# Mutating a minibinder against cofilin-2

The starting design is an 88-residue helical minibinder that rests its first and third helices against cofilin-2, an actin-binding protein. Every structure and binding outcome here is predicted, and none is measured.

Target sequence: MASGVTVNDEVIRVFNDMKVRKSSTQDEVKKRKKAVLFCLSEDRKKIIVEEGKQILVGDIGETVDDPYACFVKLLPLNDCRYGLYDATYETKESKKEDLVFIFWAPESAPLKSKMIYASSKDAIKKKFTGIKHEWQVNGLDDIQDRTTLAEKLGGNVVVSLEGKPL

Starting binder: QSESEARILRRLIQKIQRLAQKLAKSLDEDAIEDQEELIEAFSELIEIAAEFDGISESTLEFFESLRDELKEEVKEKEEEDEEEEEEQ

Predicted starting complex, target first:
Amino acid sequence: MASGVTVNDEVIRVFNDMKVRKSSTQDEVKKRKKAVLFCLSEDRKKIIVEEGKQILVGDIGETVDDPYACFVKLLPLNDCRYGLYDATYETKESKKEDLVFIFWAPESAPLKSKMIYASSKDAIKKKFTGIKHEWQVNGLDDIQDRTTLAEKLGGNVVVSLEGKPL
Amino acid sequence: QSESEARILRRLIQKIQRLAQKLAKSLDEDAIEDQEELIEAFSELIEIAAEFDGISESTLEFFESLRDELKEEVKEKEEEDEEEEEEQ
Repeated sequence: MASGVTVNDEVIRVFNDMKVRKSSTQDEVKKRKKAVLFCLSEDRKKIIVEEGKQILVGDIGETVDDPYACFVKLLPLNDCRYGLYDATYETKESKKEDLVFIFWAPESAPLKSKMIYASSKDAIKKKFTGIKHEWQVNGLDDIQDRTTLAEKLGGNVVVSLEGKPL
Repeated sequence: QSESEARILRRLIQKIQRLAQKLAKSLDEDAIEDQEELIEAFSELIEIAAEFDGISESTLEFFESLRDELKEEVKEKEEEDEEEEEEQ
């Protein structure tokens, strides 16, 4: 039976725009997404971009001081989400920037929601061609811990995340 | 051998996720007929996956939480049905 959840085209466009970092004017760079959430549509048949749940590059240093902390605050405590976070991190050798696919599955989420998001995850990941990092996180305590994200990005060699030393 | 184990674990997780889809549909349609068999299969696959070093703690905890919630949901429904039958 192939009656699973479909991925809205806008989700794919958002991913591709975040992955492809074209040479751009300063104004265009400021409009690029730093972070975004996706959710199920109300009828639970599509994965869609969640309105109002994003951080733009231009927000950083203006309305957003800590983009990672801000991203964590976007997550609902009582429901699942998928997310993309464009992590900026440093190793001793270089500064790096990678997209992280996040499956937020808090314990307080409804059972049916957890199951639908779990079963839809591969469908959305297939659309995110070339993504290198996936992180499933089940609680606020875990996602607030930046060292866990740093470990997934590069383990012990990561020395800073979002300009802040670990 | 870690590459072979990683491939096996990935397939196992995919099977668990497909069972989650079937269970979600069963719950949504309130179709109980195969729920216990699906939950048993789901539980068995999780136990097998837990033996792999490559499964992340968060993924395993998530699957175990789902299993426990599913079992409790079915248990509550069985208790409600039994109470209704005894009131006759």

Binder Ala20, Leu23, Leu66 and Leu70 gather around Met115 on a target helix, while binder Phe62 reaches between that helix and the neighbouring strands. Binder Asp28 and Glu69 form salt bridges with target Lys112 and Lys114, respectively. Each binder mutant is built on and compared with the current lead, the best design so far.

## p.Phe62Ile and p.Glu69Gln

In helix 3, Phe62 contacts target Phe103, Ala105, Lys114, Ala118 and Gln136, while Glu69 meets target Leu111 and Lys114. Should we call this a gain-of-binding mutant?

No, it is predicted to lose binding heavily, and no reliable pose emerges. Losing the ring, the salt bridge or both could be responsible.

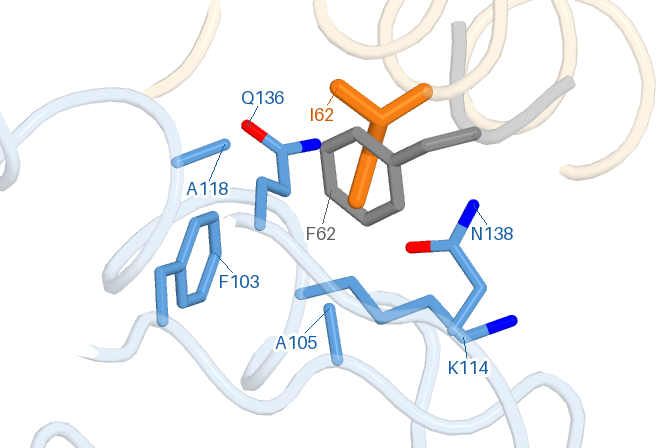
Here p.Phe62Ile appears near target Phe103, Lys114 and Gln136, with the old side chain gray, the new one orange and target residues blue. Dashes in these pictures mark polar contacts in a single prediction; the text counts only contacts that most of the models share.

## p.Ser65Arg and p.Leu66Met

Also in helix 3, Ser65 grazes target Glu107 and Lys114, and Leu66 lies against target Lys114 and Met115. Is this pair favourable or unfavourable for binding?

Unfavourable, the prediction says. Arg65 hydrogen-bonds to target Asn138 and Met66 reaches further, but the binder shifts, and its Gln21, Leu23 and Leu27 lose contacts. The longer side chains may disturb the fit.

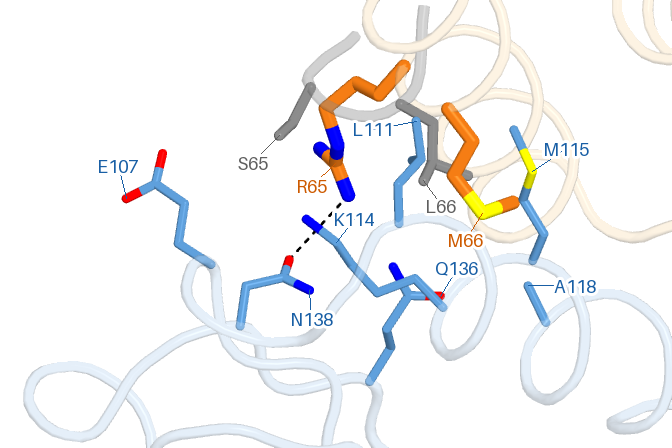
The p.Ser65Arg and p.Leu66Met sites beside target Lys114, Met115 and Asn138.

## p.Ile13Ala

Ile13, in helix 1, has no stable contact with the target. Does shortening it raise, lower or preserve binding?

It lowers predicted binding sharply, leaving the binder without a dependable placement. Direct contacts do not explain this; perhaps isoleucine supports the binder's own fold.

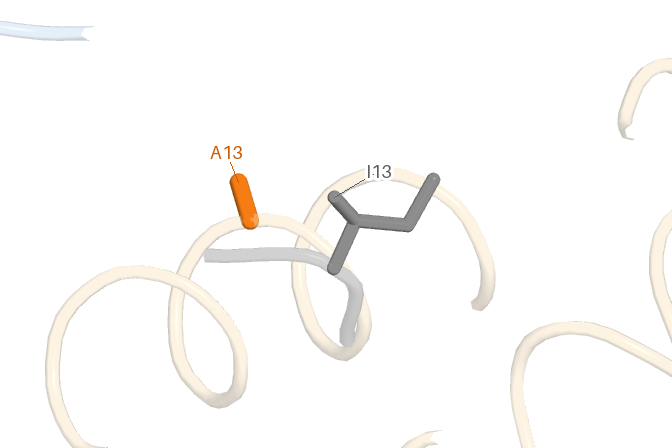
The p.Ile13Ala mutant laid onto the earlier pose, with no target residue near enough to draw.

## p.Leu27Pro

Leu27, in the loop after helix 1, leans on target Leu111. How does proline change affinity?

Predicted affinity rises greatly, and this becomes the current lead. Pro27 only brushes target Lys112, but the pose shifts. Binder Ile13 now meets target Ser119, and binder Gln17 touches target Gly4 and hydrogen-bonds to the backbone of target Val5. Some contacts go, including binder Asp28's salt bridge.

Proline restricts the backbone and may settle the loop in a better arrangement. The same new helix 1 contacts appear with p.Ser65Arg and p.Leu66Met, so they alone cannot guarantee a gain.

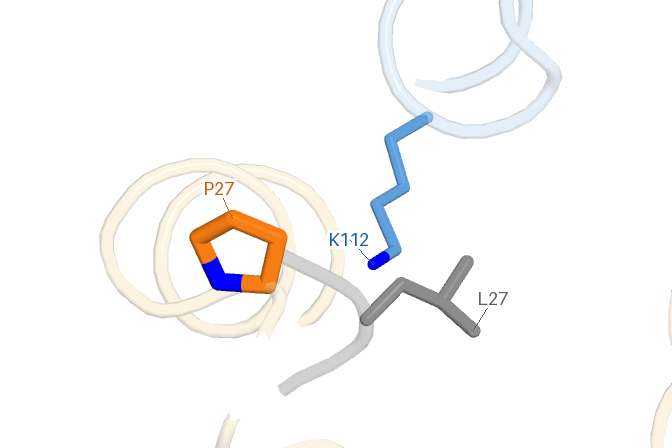
The p.Leu27Pro site beside target Lys112, with the old binder laid onto the new pose.

## p.Gln21Glu and p.Phe62Trp

Gln21, in helix 1, now hydrogen-bonds to the backbones of target Gly4 and Arg44 and touches target Ile116. Phe62 retains its original partners. Is this a gain-of-binding mutant?

No, the computed loss is large. Glu21 contacts target Arg44 without either backbone bond, while Trp62 trades target Ala105 and Lys114 for Lys121. Glutamate's inability to donate hydrogen bonds and tryptophan's bulk could both contribute.

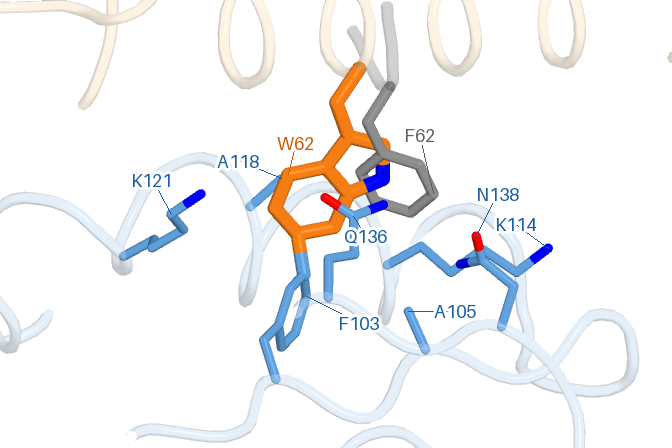
The p.Phe62Trp site among target Phe103, Ala118, Lys121 and Gln136.

## p.Ala20Thr

Ala20, in helix 1, sits against target Met115. Is threonine favourable or unfavourable here?

Neither; it looks neutral in the model and is not kept. Thr20 adds target Lys112 and Ile116, but binder Ala24 loses that lysine, so the effects may cancel.

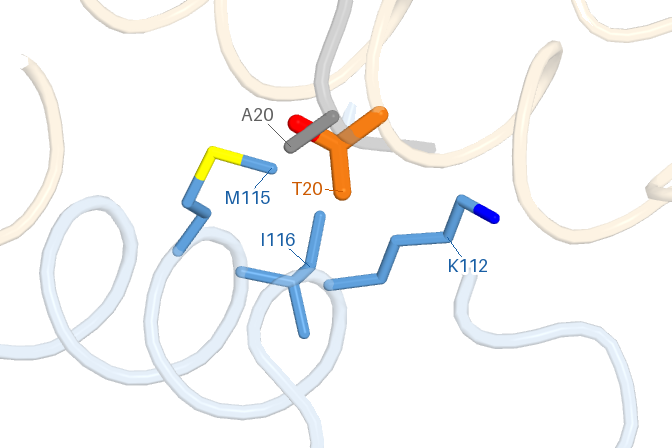
The p.Ala20Thr site with target Lys112, Met115 and Ile116.

## p.Leu38Thr and p.Phe63Trp

Leu38 in helix 2 contacts target Met115, and Phe63 in helix 3 contacts target Ala118. Do these mutations raise, lower or preserve binding?

They raise predicted binding, and both join the current lead. Each new residue only skims its old partner, while binder Ser58 gains a hydrogen bond from its backbone to target Gln136. The helices may settle differently, but neither mutation can be credited alone.

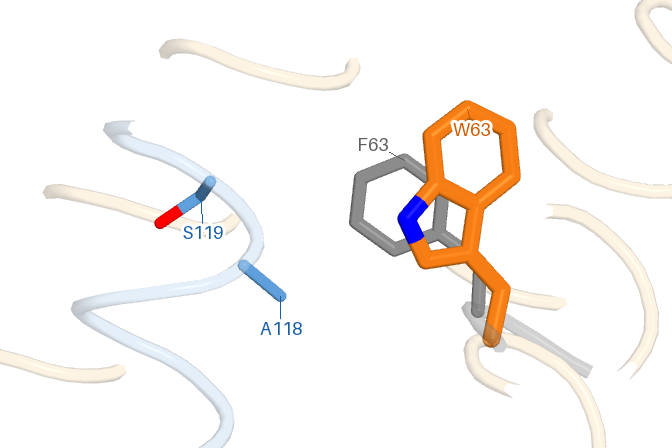
The p.Phe63Trp site beside target Ala118 and Ser119.

## p.Arg18Ile and p.Ala50Glu

Neither Arg18 in helix 1 nor Ala50 in helix 2 consistently touches the target. How does replacing them change affinity?

Computed affinity is essentially unchanged, so the current lead stays. Ile18 grazes target Ala2 and Gly4, and Glu50 finds no steady partner, suggesting that both positions are peripheral.

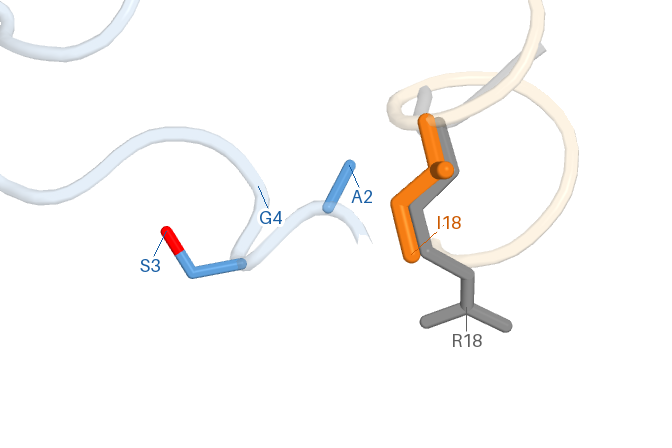
The p.Arg18Ile site near target Ala2, Ser3 and Gly4.

## p.Arg18Ile and p.Phe62His

Arg18 has no regular target partner, whereas Phe62 spans the target's helix and strands. Should this count as a gain-of-binding mutant?

No, predicted binding falls steeply. The pose shifts, neither new residue holds a target contact, and binder Ser58 loses its backbone bond. Since Ile18 is tolerated in the previous pair, histidine is the likelier cause.

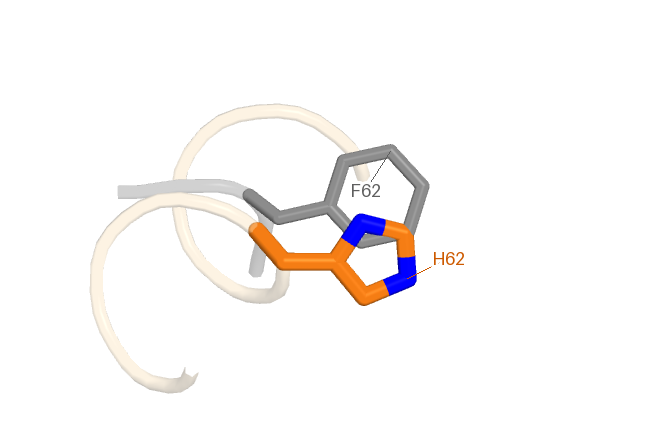
The p.Phe62His site, with the old binder laid onto the new pose and no target residue close enough to draw.

## p.Phe62His

Now only Phe62 changes, in its niche around target Phe103 and Ala118. Is histidine alone favourable or unfavourable?

Unfavourable for predicted binding, though less severely than the pair. His62 keeps target Phe103 and Gln136 but loses Ala105, Lys114 and Ala118. A new salt bridge from binder Glu73 to target Lys112 does not compensate. The smaller, more polar ring probably fills this niche poorly.

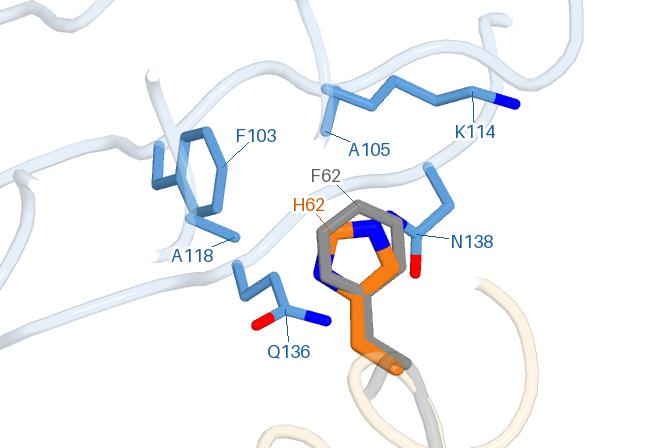
The p.Phe62His site among target Phe103, Ala105, Lys114, Ala118 and Gln136.

## p.Leu70Phe

Leu70, in helix 3, now rests on target Leu111. Does phenylalanine raise, lower or preserve binding?

It roughly preserves modelled binding and is not carried forward. Phe70 adds target Met115, and binder Trp63 and Glu73 gain contacts, but binder Asp30, Ser58 and Leu66 lose some. The trade seems about even.

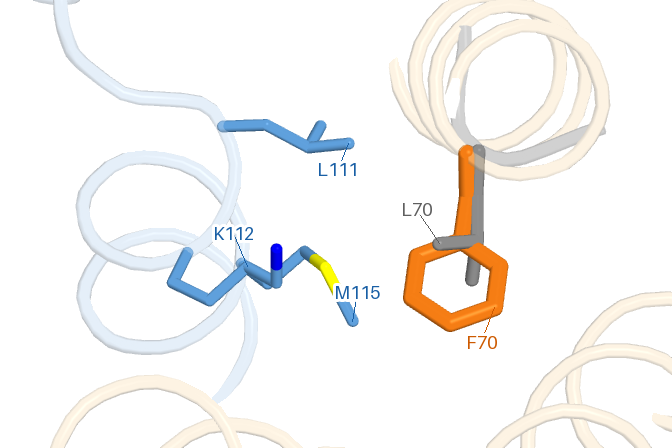
The p.Leu70Phe site with target Leu111, Lys112 and Met115.

## p.Gln14Ser and p.Ile16Leu

In helix 1, Gln14 has no lasting target contact, and Ile16 just reaches target Ser119. What happens to affinity?

It is predicted to fall. Leu16 sits more firmly against that serine, but binder Gln21 loses target Ile116, and binder Asp30 loses its salt bridge to target Lys112. These indirect losses may outweigh the local gain.

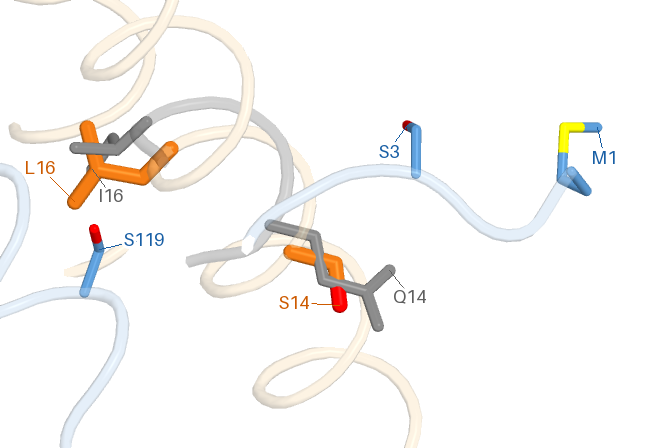
The p.Gln14Ser and p.Ile16Leu sites with target Met1, Ser3 and Ser119.

## p.Thr38Val and p.Phe62Trp

Thr38 lightly touches target Met115, and Phe62 occupies its usual niche. Do we have a gain-of-binding mutant?

No, the predicted loss is large. Val38 makes the same faint contact, but Trp62 loses target Phe103 and Ala118, and binder Ser58's backbone bond disappears. Tryptophan may be too bulky, although it is never tested alone at this position.

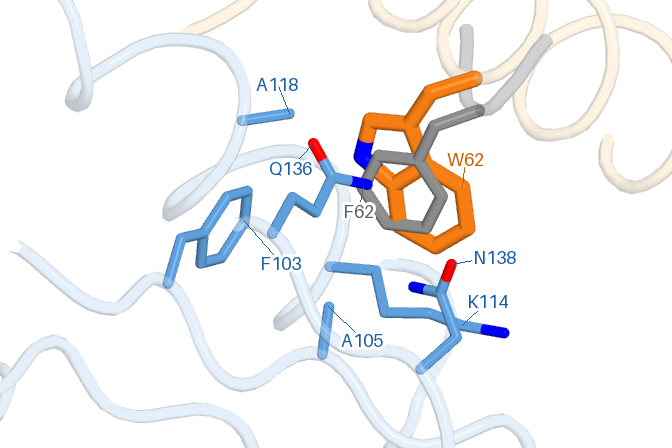
The p.Phe62Trp site with target Phe103, Ala105, Lys114, Ala118 and Gln136.

## p.Ala20Thr, with Thr38 and Trp63 present

Ala20 now contacts both target Met115 and Ile116. Is threonine favourable or unfavourable in this setting?

Unfavourable, by prediction. Thr20 adds no partners, and although binder Ile16 gains target Ser119, binder Gln21 and Ala24 lose target Ile116 and Lys112, respectively. A snugger fit may leave less room for a previously tolerated branch.

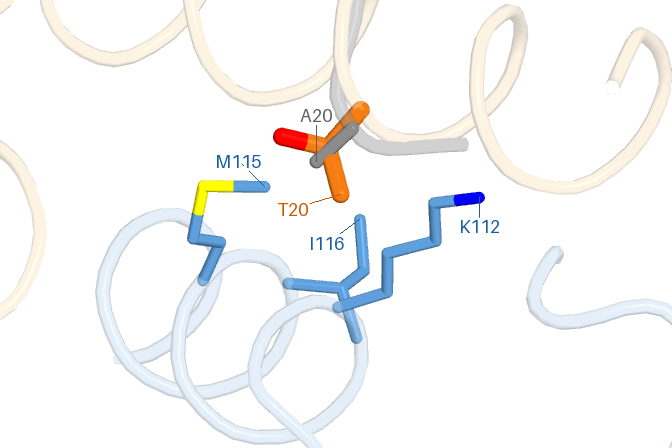
The p.Ala20Thr site against target Lys112, Met115 and Ile116.

## p.Phe42Gly and p.Thr59Ile

Phe42 in helix 2 presses on target Met115, and Thr59 in helix 3 hydrogen-bonds to target Lys121. Does this pair raise, lower or preserve binding?

It greatly lowers predicted binding, with no trustworthy pose. Glycine removes a large side chain and tends to destabilise helices, while isoleucine lacks threonine's hydroxyl. Either could matter.

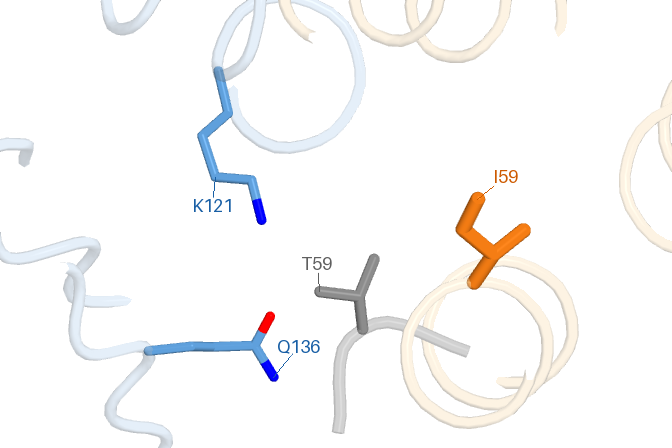
The p.Thr59Ile site near target Lys121 and Gln136, with the mutant laid onto the earlier pose.

## p.Ser58Ala

Ser58, in helix 3, hydrogen-bonds through its backbone to target Gln136. How does alanine change affinity?

Predicted affinity stays about the same, and the current lead stands. Ala58 keeps the bond, which presumably explains why the hydroxyl is dispensable.

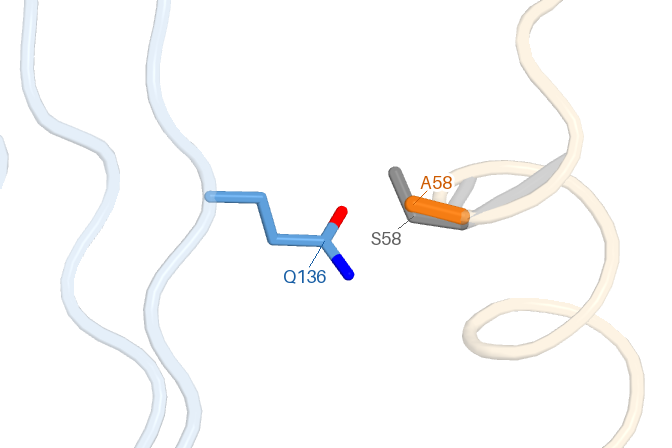
The p.Ser58Ala site beside target Gln136.

## p.Ala24Leu and p.Asp30Glu

Ala24 in helix 1 touches target Arg44 and Lys112, and loop residue Asp30 forms a salt bridge with that lysine. Should we expect a gain of binding?

No, the model predicts a loss. Leu24 adds target Ile116, but Glu30 loses the bridge, and binder Lys25 approaches the like-charged target Lys45. Poorer electrostatics may outweigh the extra packing.

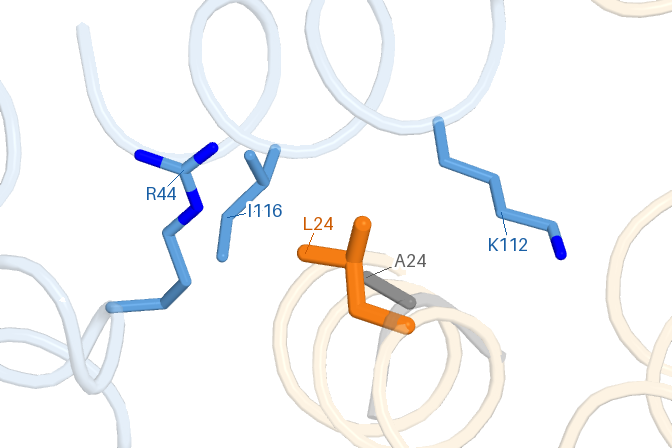
The p.Ala24Leu site among target Arg44, Lys112 and Ile116.

## What cofilin-2 wants from a binder

The best design carries p.Leu27Pro, p.Leu38Thr and p.Phe63Trp. Its interface is confidently modelled, and its predicted binding is far better than the starting design's.

Final binder: QSESEARILRRLIQKIQRLAQKLAKSPDEDAIEDQEETIEAFSELIEIAAEFDGISESTLEFWESLRDELKEEVKEKEEEDEEEEEEQ

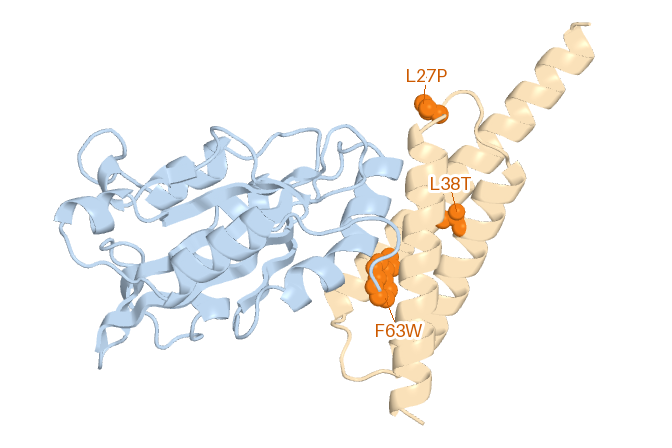
The final complex, with the target pale blue, the binder pale orange and side chains that differ from the start as orange spheres.

The predictions favour phenylalanine at binder position 62, between the target's helix and strands. They also favour hydrophobic cover for target Leu111 and Met115, supplied by binder Phe42, Leu66, Leu70 and a small Ala20. Position 70 accepts phenylalanine too.

Around this core, the binder's Gln17 and Gln21 offer amides to the target backbone, its Thr59 and the backbone at position 58 add hydrogen bonds, and its acidic Asp30 and Glu69 pair with target Lys112 and Lys114. Binder Pro27, Ile13 and the Thr38–Trp63 pair seem to help largely through shape and positioning.

The predictions argue against histidine at position 62, alanine at 13 and threonine at 20 in the final setting. Paired mutations also cast doubt on isoleucine or tryptophan at 62 and glycine at 42. Extra contact from a larger side chain seldom improves predicted binding when established contacts are lost in exchange.